# Tuning a minibinder against a DUF1858 domain-containing protein

The residue to know at this site is a target phenylalanine, which sits on a helix and meets side chains from two binder helices. A leucine and a methionine extend it into a hydrophobic patch, with acidic residues close by. The target is a DUF1858 domain-containing protein from Planctomycetota, possibly just one domain of it, and the binder is a helical, 74-residue minibinder.

Target: MDINRDTKVADLVKKQPKAAVVFKRHGFFTLMARLQGGAVGDVTIEKACSQQGADVEKLLGDLKAEMKACCPQPSAQAETGEIKIHKGMKTTEVTNTYPAAKSIFVKYFGKGCFDCPAFGTEDIAFACLMHNTDVNKFVNECVEAVRKEREAKAGAGLA

Starting binder: SSIFAVMQAVFYFLLENGSDLAKKFKKIYRRVRKNPKKLGALDKYFKRFEKAIEADDLEALAEAMDEMEEFLDQ

Modelled complex:
């Protein structure tokens, strides 16, 4: 897929849902939430960046890099690859990719959070803010939980 | 199409505009989240939210939030 200044944000995110996290890294939380709700028109990457004061060339570079790295090997990514947990990811994206993080969700959001109708619709930043939880602390604890699980598995695997 | 996605958009819009309404929105969101049976009756307010955000109209958004809160208080 050709990704350039004239690419429509809605078209890109529809074809490549993982692009939404890249946009959120560049501050486009409102735009991505509007896309999820179906309310966004045909804004281009260039116009979105102009409206937000974002660096269009940096965003394009990150989007192109994400599309090249997108490979359907989640089990390999979850066990040995770089831990990629970002506040712009959906709650289910984190818990599906990194099941060890579920204990952190229970700690801060309660056992019932997995059954909430809003679960999976909310990104991490929004869920944390609604539960008066520090987003950075939450993300760091999720990463630590994943690291601890990997360390326990590596020790067990030596036998 | 998800009402919770629209509410996320409202919250981020309020944060981007540095509005004190973000605190009020948190309270409203928690009330809606606890009472999913009322979501159908709130559709008109969610449509007004979407229109206000598209127009970059914080005043219209605040008015719609006030009316929605009054409805929930009934």
């Amino acid at each position: 897929m050709d990704i350039n200044r004239d690419t429509k944000v809605a078209d890109l995110v529809k074809k490549q849902p993982k692009a939404a996290v890249v946009f959120k890294r560049h501050g486009f939380f409102t735009l991505m939430a509007r896309l999820q709700g179906g309310a966004v028109g045909d804004v281009t990457i260039e116009k979105a960046c102009s409206q937000q004061g974002a660096d269009v060339e940096k965003l394009l570079g990150d989007l192109k890099a994400e599309m090249k790295a997108c490979c359907p090997q989640p089990s390999a990514q979850a066990e040995t690859g770089e831990i990629k947990i970002h506040k712009g990811m959906k709650t289910t994206e984190v818990t599906n990719t990194y099941p060890a993080a579920k204990s952190i969700f229970v700690k801060y959001f309660g056992k019932g959070c997995f059954d909430c109708p809003a679960f999976g619709t909310e990104d991490i930043a929004f869920a944390c803010l609604m539960h008066n939880t520090d987003v950075n602390k939450f993300v760091n604890e999720c990463v630590e939980a994943v690291r601890k699980e990997r360390e326990a598995k590596a020790g067990a695997g030596l036998a | 199409s998800s009402i919770f996605a629209v509410m996320q958009a409202v919250f981020y819009f309020l944060l981007e505009n540095g509005s004190d309404l973000a605190k009020k929105f948190k309270k409203i969101y928690r009330r809606v989240r606890k009472n999913p049976k009322k979501l159908g009756a709130l559709d008109k307010y969610f449509k007004r939210f979407e229109k206000a955000i598209e127009a970059d109209d914080l005043e219209a958004l605040a008015e719609a939030m006030d009316e929605m809160e009054e409805f929930l208080d009934q």

All structures and outcomes here come from comparing computed models, and none is measured. Each mutant is made from and judged against the template, meaning the best design so far.

## 1. E50Y

In the prediction, the E50Y mutant seems to bind less strongly than the template. Binder Glu50, on helix 3, only grazes target Gly37. The tyrosine lies against target Gly38 and Ala39 and hydrogen-bonds to their backbone, but binder Phe13 loses its backbone hydrogen bond to target Thr30. Reaching this loop may come at the expense of how helix 1 sits.

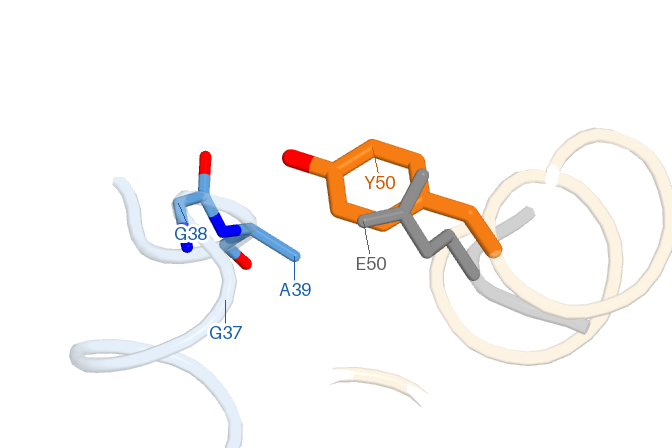
E50Y beside target Gly37, Gly38 and Ala39, with the old side chain gray, the new one orange and target residues blue. The close-ups each come from a single predicted structure, whose polar contacts are dashed; the discussion ignores those that don't recur across predictions.

## 2. K26Y

Bearing K26Y, the binder is predicted to bind far less strongly. Lys26, on binder helix 2, rests against target Met130 and hydrogen-bonds to target Asn132 and the Leu129 backbone. Tyrosine keeps only the methionine contact, and binder Arg30 also lets go of Asn132. A rigid ring probably suits this polar edge less well than a flexible lysine.

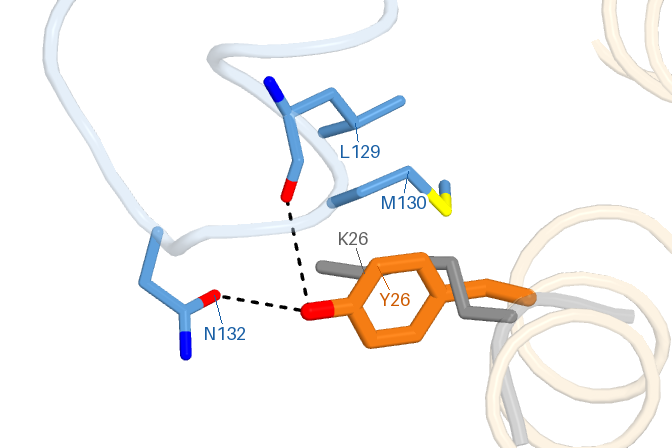
K26Y with target Leu129, Met130 and Asn132.

## 3. F4L

Carrying F4L, the binder forms a much weaker modelled interaction than the template. Phe4, early in binder helix 1, covers target Pro117, Ala118 and Thr121. The mutant cannot be placed reliably, so its contacts are unknown. Aromatic rings often stack well on proline, and leucine may lack the flat face needed here.

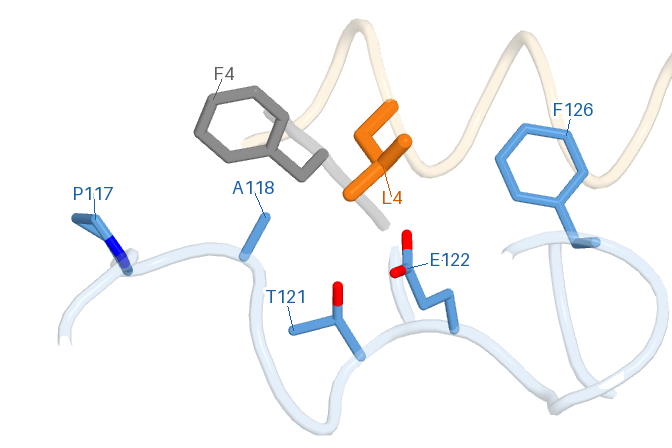
F4L near target Pro117, Ala118 and Thr121.

## 4. I53Y

The computed result for I53Y is weaker binding. Like isoleucine, the tyrosine on helix 3 leans on target Arg34, and it adds a hydrogen bond to the backbone of target Ala33. However, binder Ala5, Ala9 and Tyr12 each lose some packing, which suggests that the larger ring nudges helix 1 out of place.

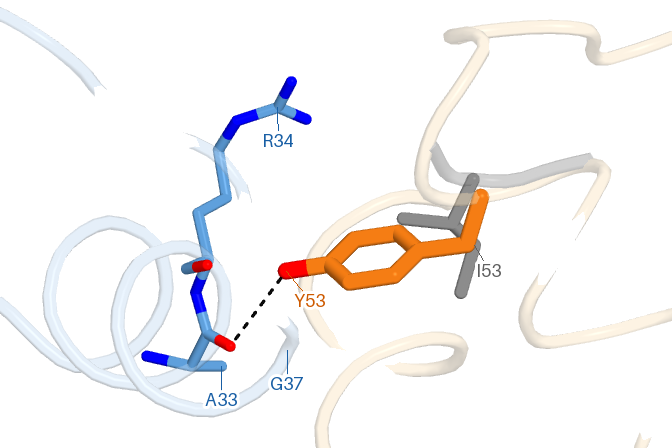
I53Y with target Ala33, Arg34 and Gly37, the old binder overlaid on the new pose.

## 5. Q8L

The Q8L mutant is expected to bind far more weakly than the template. From helix 1, binder Gln8 hydrogen-bonds to the backbone of target Thr121 and Asp123 while touching target Glu122 and the central Phe126. Leucine fills much the same space but cannot make those bonds, probably leaving polar groups covered without a partner.

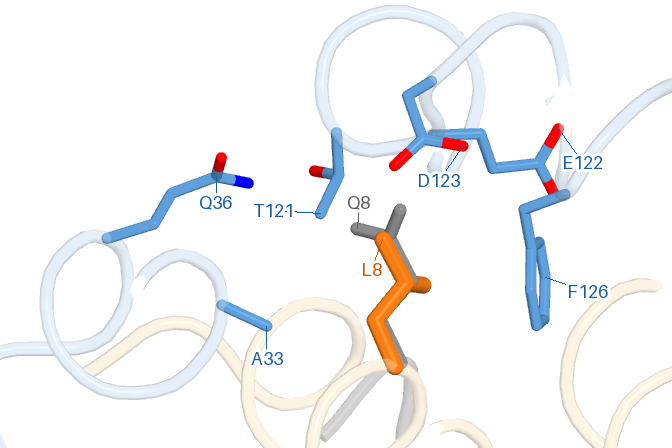
Q8L among target Thr121, Glu122, Asp123 and Phe126.

## 6. E16R

It seems from the model that E16R binds much less strongly than the template. Binder Glu16, further along helix 1, hydrogen-bonds to target Thr30, and no dependable arrangement emerges with arginine. The carboxylate is an acceptor, so a longer, positively charged donor is plausibly a poor replacement.

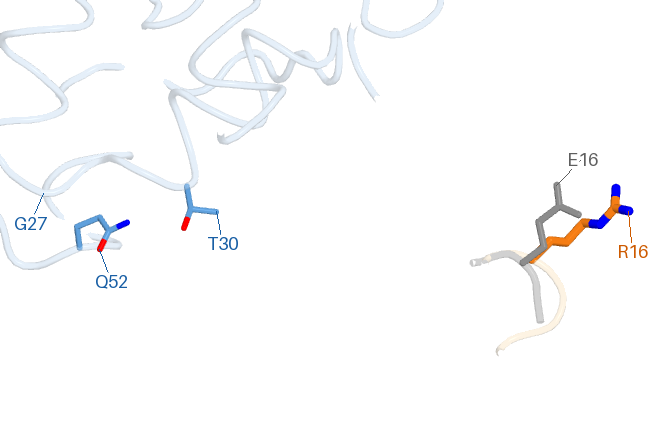
E16R with target Gly27, Thr30 and Gln52.

## 7. Y29W

With the Y29W substitution, predicted binding is far weaker. Binder Tyr29, on helix 2, does two jobs: its ring meets target Phe126 and Met130, and its hydroxyl bonds to target Glu122. Tryptophan retains the packing and reaches target Ala118, but drops the hydrogen bond. The extra surface apparently cannot compensate.

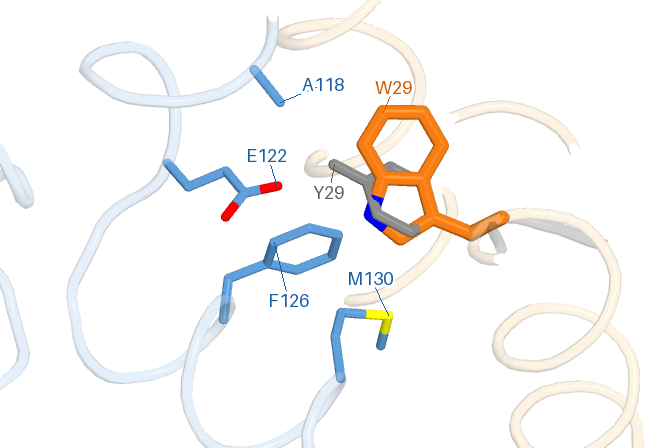
Y29W beside target Ala118, Glu122, Phe126 and Met130.

## 8. E16V

Carrying E16V, the binder has a much weaker computed interaction than the template. Its placement is uncertain, but a valine side chain cannot reproduce the glutamate's hydrogen bond to target Thr30. Valine's branching close to the backbone also tends to disfavor helices, which may add to the cost.

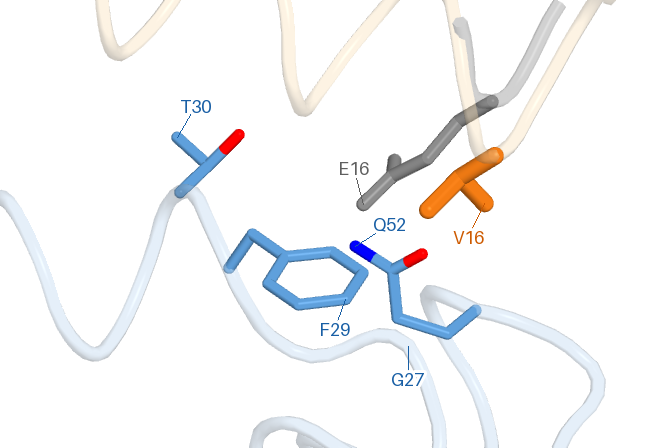
E16V near target Gly27, Phe29, Thr30 and Gln52.

## 9. Y12W

For Y12W, the calculation gives weaker binding. Binder Tyr12, on helix 1, spans two target segments, touching Phe29 and Thr30 in one and hydrogen-bonding to Asp123 and the Phe126 backbone in the other. Tryptophan keeps most of the packing and adds target Ala125 and Leu129, but loses both of those bonds, the likely reason for the decline.

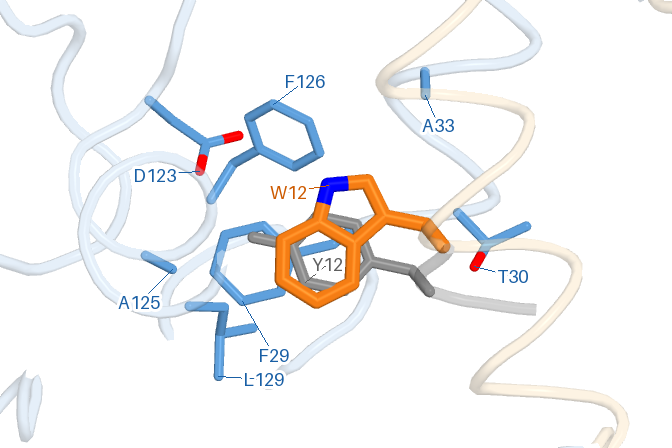
Y12W among target Phe29, Thr30, Asp123, Phe126 and Leu129.

## 10. A5H

The A5H mutant is predicted to show far weaker binding than the template. Binder Ala5, on helix 1, sits against target Gln36, and histidine additionally reaches target Thr121. Along the same helix, Gln8 loses its bond to the target Asp123 backbone, and Phe13 its bond to target Thr30. Alanine's small size probably lets the helix sit close.

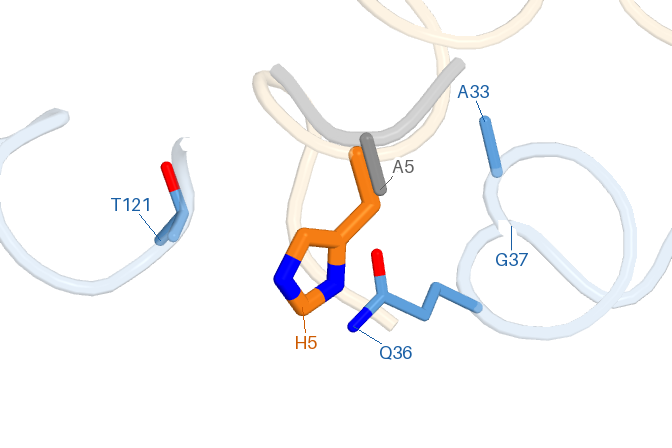
A5H with target Ala33, Gln36, Gly37 and Thr121.

## 11. E54D

As modelled, E54D seems to bind about as strongly as the template. Either acid on helix 3 only brushes target Arg34, so shortening the side chain has little to disturb. The substitution is not kept.

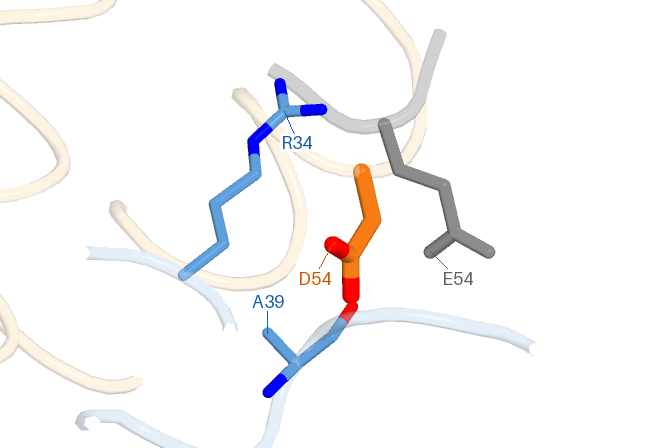
E54D near target Arg34 and Ala39.

## 12. E16N

Bearing E16N, the binder is expected to bind much less strongly, and it has no trustworthy docked position. Asparagine can hydrogen-bond, but it is shorter than glutamate and neutral. Taken with arginine and valine, this suggests that the contact with target Thr30 needs glutamate's reach, its charge, or both.

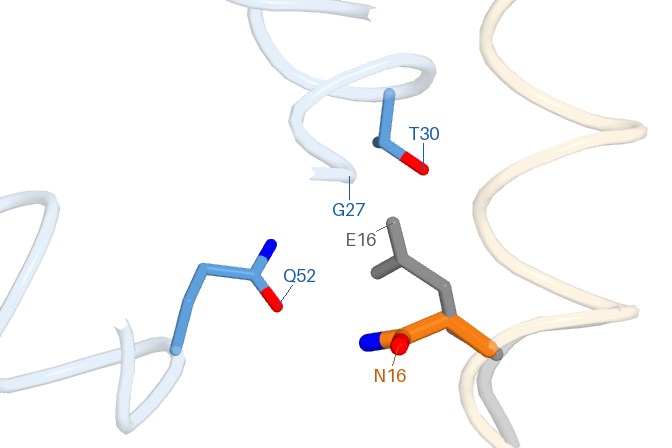
E16N with target Gly27, Thr30 and Gln52, the mutant overlaid on the earlier design's pose.

## 13. Q8H

With Q8H, the predicted interaction is far weaker than the template's. The model is too uncertain to assign contacts. Histidine is polar, unlike the leucine tried earlier, but its ring may be unable to present a donor and an acceptor where glutamine's flexible amide does.

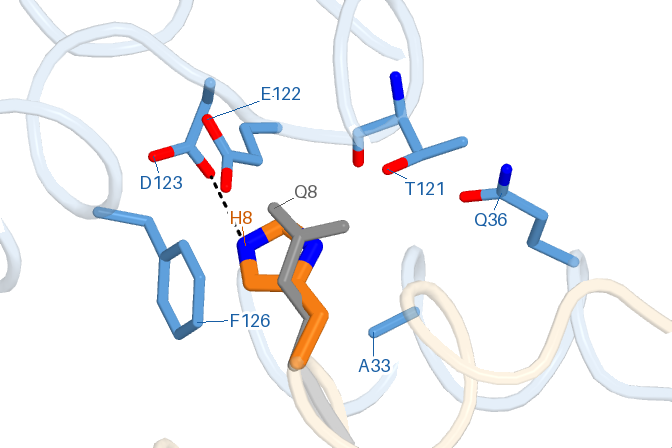
Q8H among target Thr121, Glu122, Asp123 and Phe126.

## 14. L42M

The computed result for L42M is tighter binding, and this mutant becomes the template. Neither side chain at this helix 3 position makes steady contact with the target. Elsewhere, binder Tyr29 gains packing against target Glu122, and binder Glu54 forms a salt bridge with target Arg34. The effect is presumably indirect, and the contacts do not show how it arises.

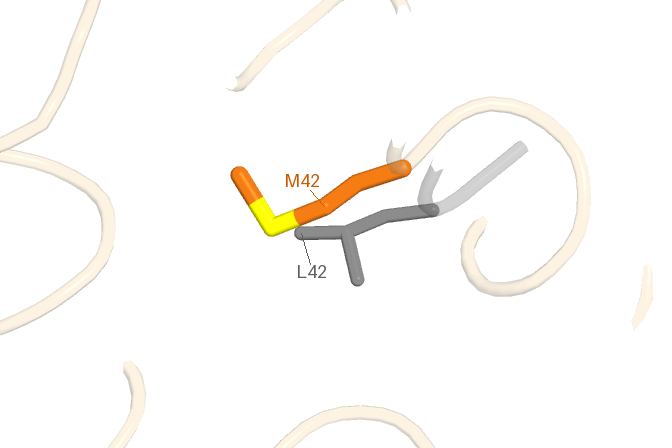
L42M, with no target residue close enough to draw.

## 15. E50D

The E50D mutant is expected to bind on par with the new template. Where glutamate skims target Gly37, aspartate forms a salt bridge with target Arg34. Meanwhile, binder Tyr12 loses its backbone bond to target Thr30, and binder Arg30 its bond to target Asn132. Gains and losses may cancel, and Glu50 stays.

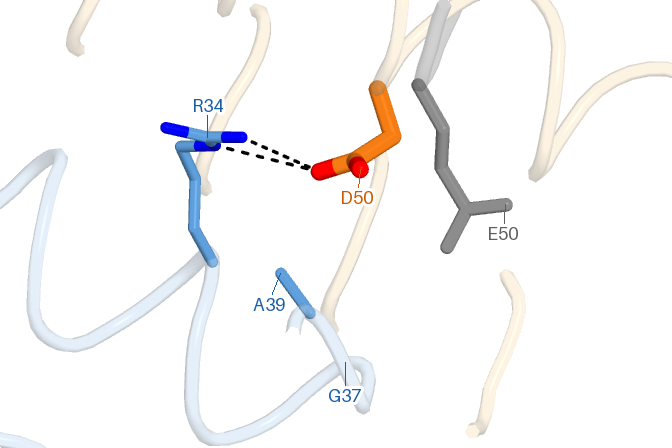
E50D beside target Arg34, Gly37 and Ala39.

## 16. R33W

In the model, R33W appears to bind far less strongly than the template. Binder Arg33, on helix 2, lies along target Cys116 and Ala118 and forms a salt bridge with target Glu122. Tryptophan keeps only Cys116, and binder Phe4 and Tyr29 lose some packing too. Either the missing charge or the bulky ring could be responsible.

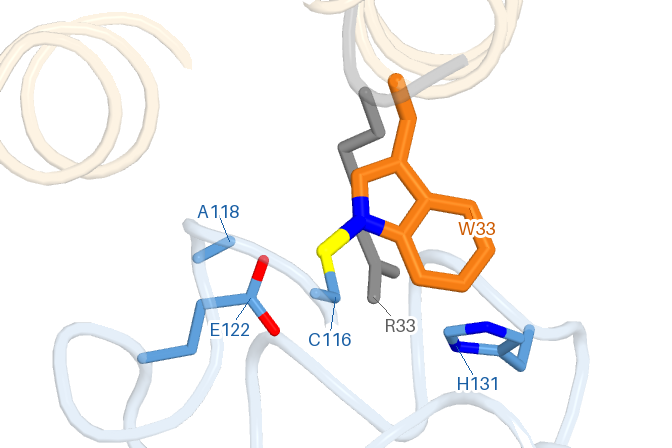
R33W with target Cys116, Ala118, Glu122 and His131.

## 17. R33S

Bearing R33S, the binder has essentially unchanged predicted strength. Serine hardly reaches target Cys116, Pro117 and Ala118, and it too gives up the salt bridge, while binder Phe25 and Pro36 gain contacts with target Phe126 and Pro117, respectively. The bridge therefore looks dispensable, pointing to bulk as tryptophan's problem. The template keeps Arg33.

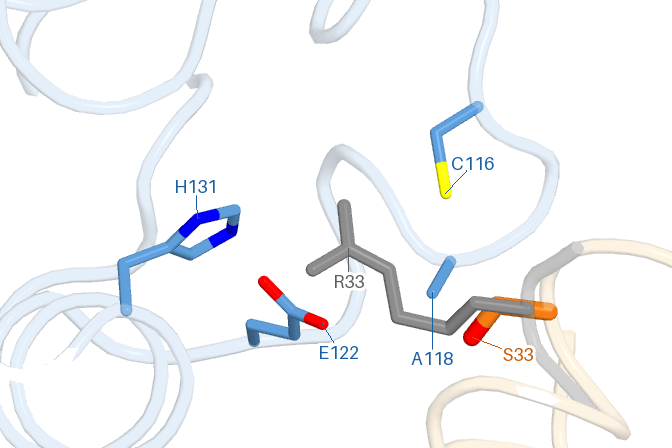
R33S with target Cys116, Ala118, Glu122 and His131.

## 18. Y12L

Carrying Y12L, the binder makes a much weaker modelled interaction than the template, with no well-defined bound position. Leucine has neither tyrosine's hydroxyl for target Asp123 nor its ring for target Phe29 and Phe126. Since tryptophan costs less, albeit in the earlier template, both features probably contribute.

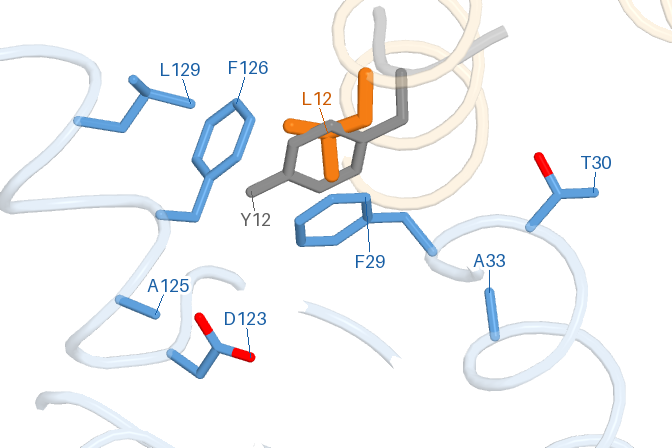
Y12L among target Phe29, Thr30, Asp123 and Phe126.

## 19. F11I

For F11I, the calculation gives tighter binding, and the substitution is kept. Binder Phe11, on helix 1, touches target Phe126, Leu129 and Met130, whereas isoleucine touches only Phe126. However, binder Leu15 now reaches Leu129, and binder Val6 meets target Gly37. Binder Gln8 trades its bonds to the target backbone for one to the Thr121 side chain. The smaller residue may let the helix settle more favorably along its length.

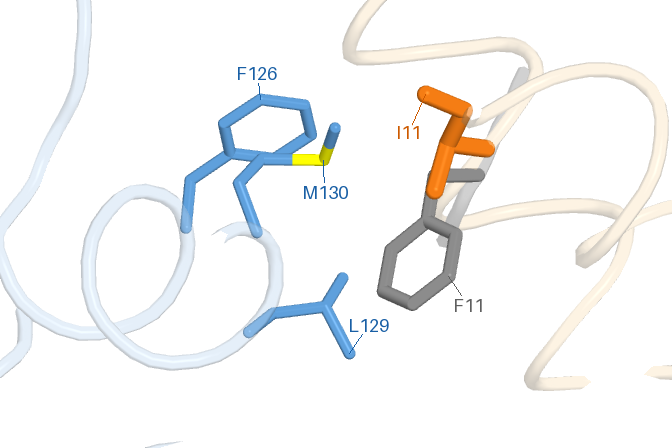
F11I against target Phe126, Leu129 and Met130.

## What this target wants

The best design overall carries L42M and F11I. It is predicted to bind far more strongly than the starting binder, with a confidently modelled interface.

Final binder: SSIFAVMQAVIYFLLENGSDLAKKFKKIYRRVRKNPKKLGAMDKYFKRFEKAIEADDLEALAEAMDEMEEFLDQ

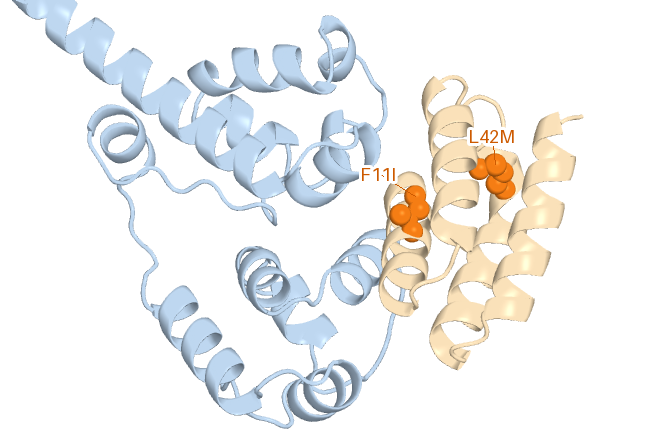
The final complex, with the target pale blue, the binder pale orange and the side chains changed by L42M and F11I as orange spheres.

The predictions favor an interface carried mainly by binder helix 1. That means an aromatic Phe4 over target Pro117, a small Ala5 against target Gln36, and the amide of Gln8 beside target Thr121. It also means both the ring and the hydroxyl of Tyr12, and Glu16 facing target Thr30. At binder position 11, isoleucine is preferred to phenylalanine against target Phe126.

On binder helix 2, the models favor a flexible Lys26 and a Tyr29 that combines hydrophobic packing with a bond to target Glu122. Position 33 accepts arginine or serine, but not tryptophan. On helix 3, either acid serves at positions 50 and 54, and Met42 helps without steady target contact.

The changes to avoid are shrinking the aromatics at binder positions 4 and 12, replacing the polar side chains at 8 and 16, and adding large rings for extra surface. Here, those rings often gain a local contact while predicted binding as a whole weakens.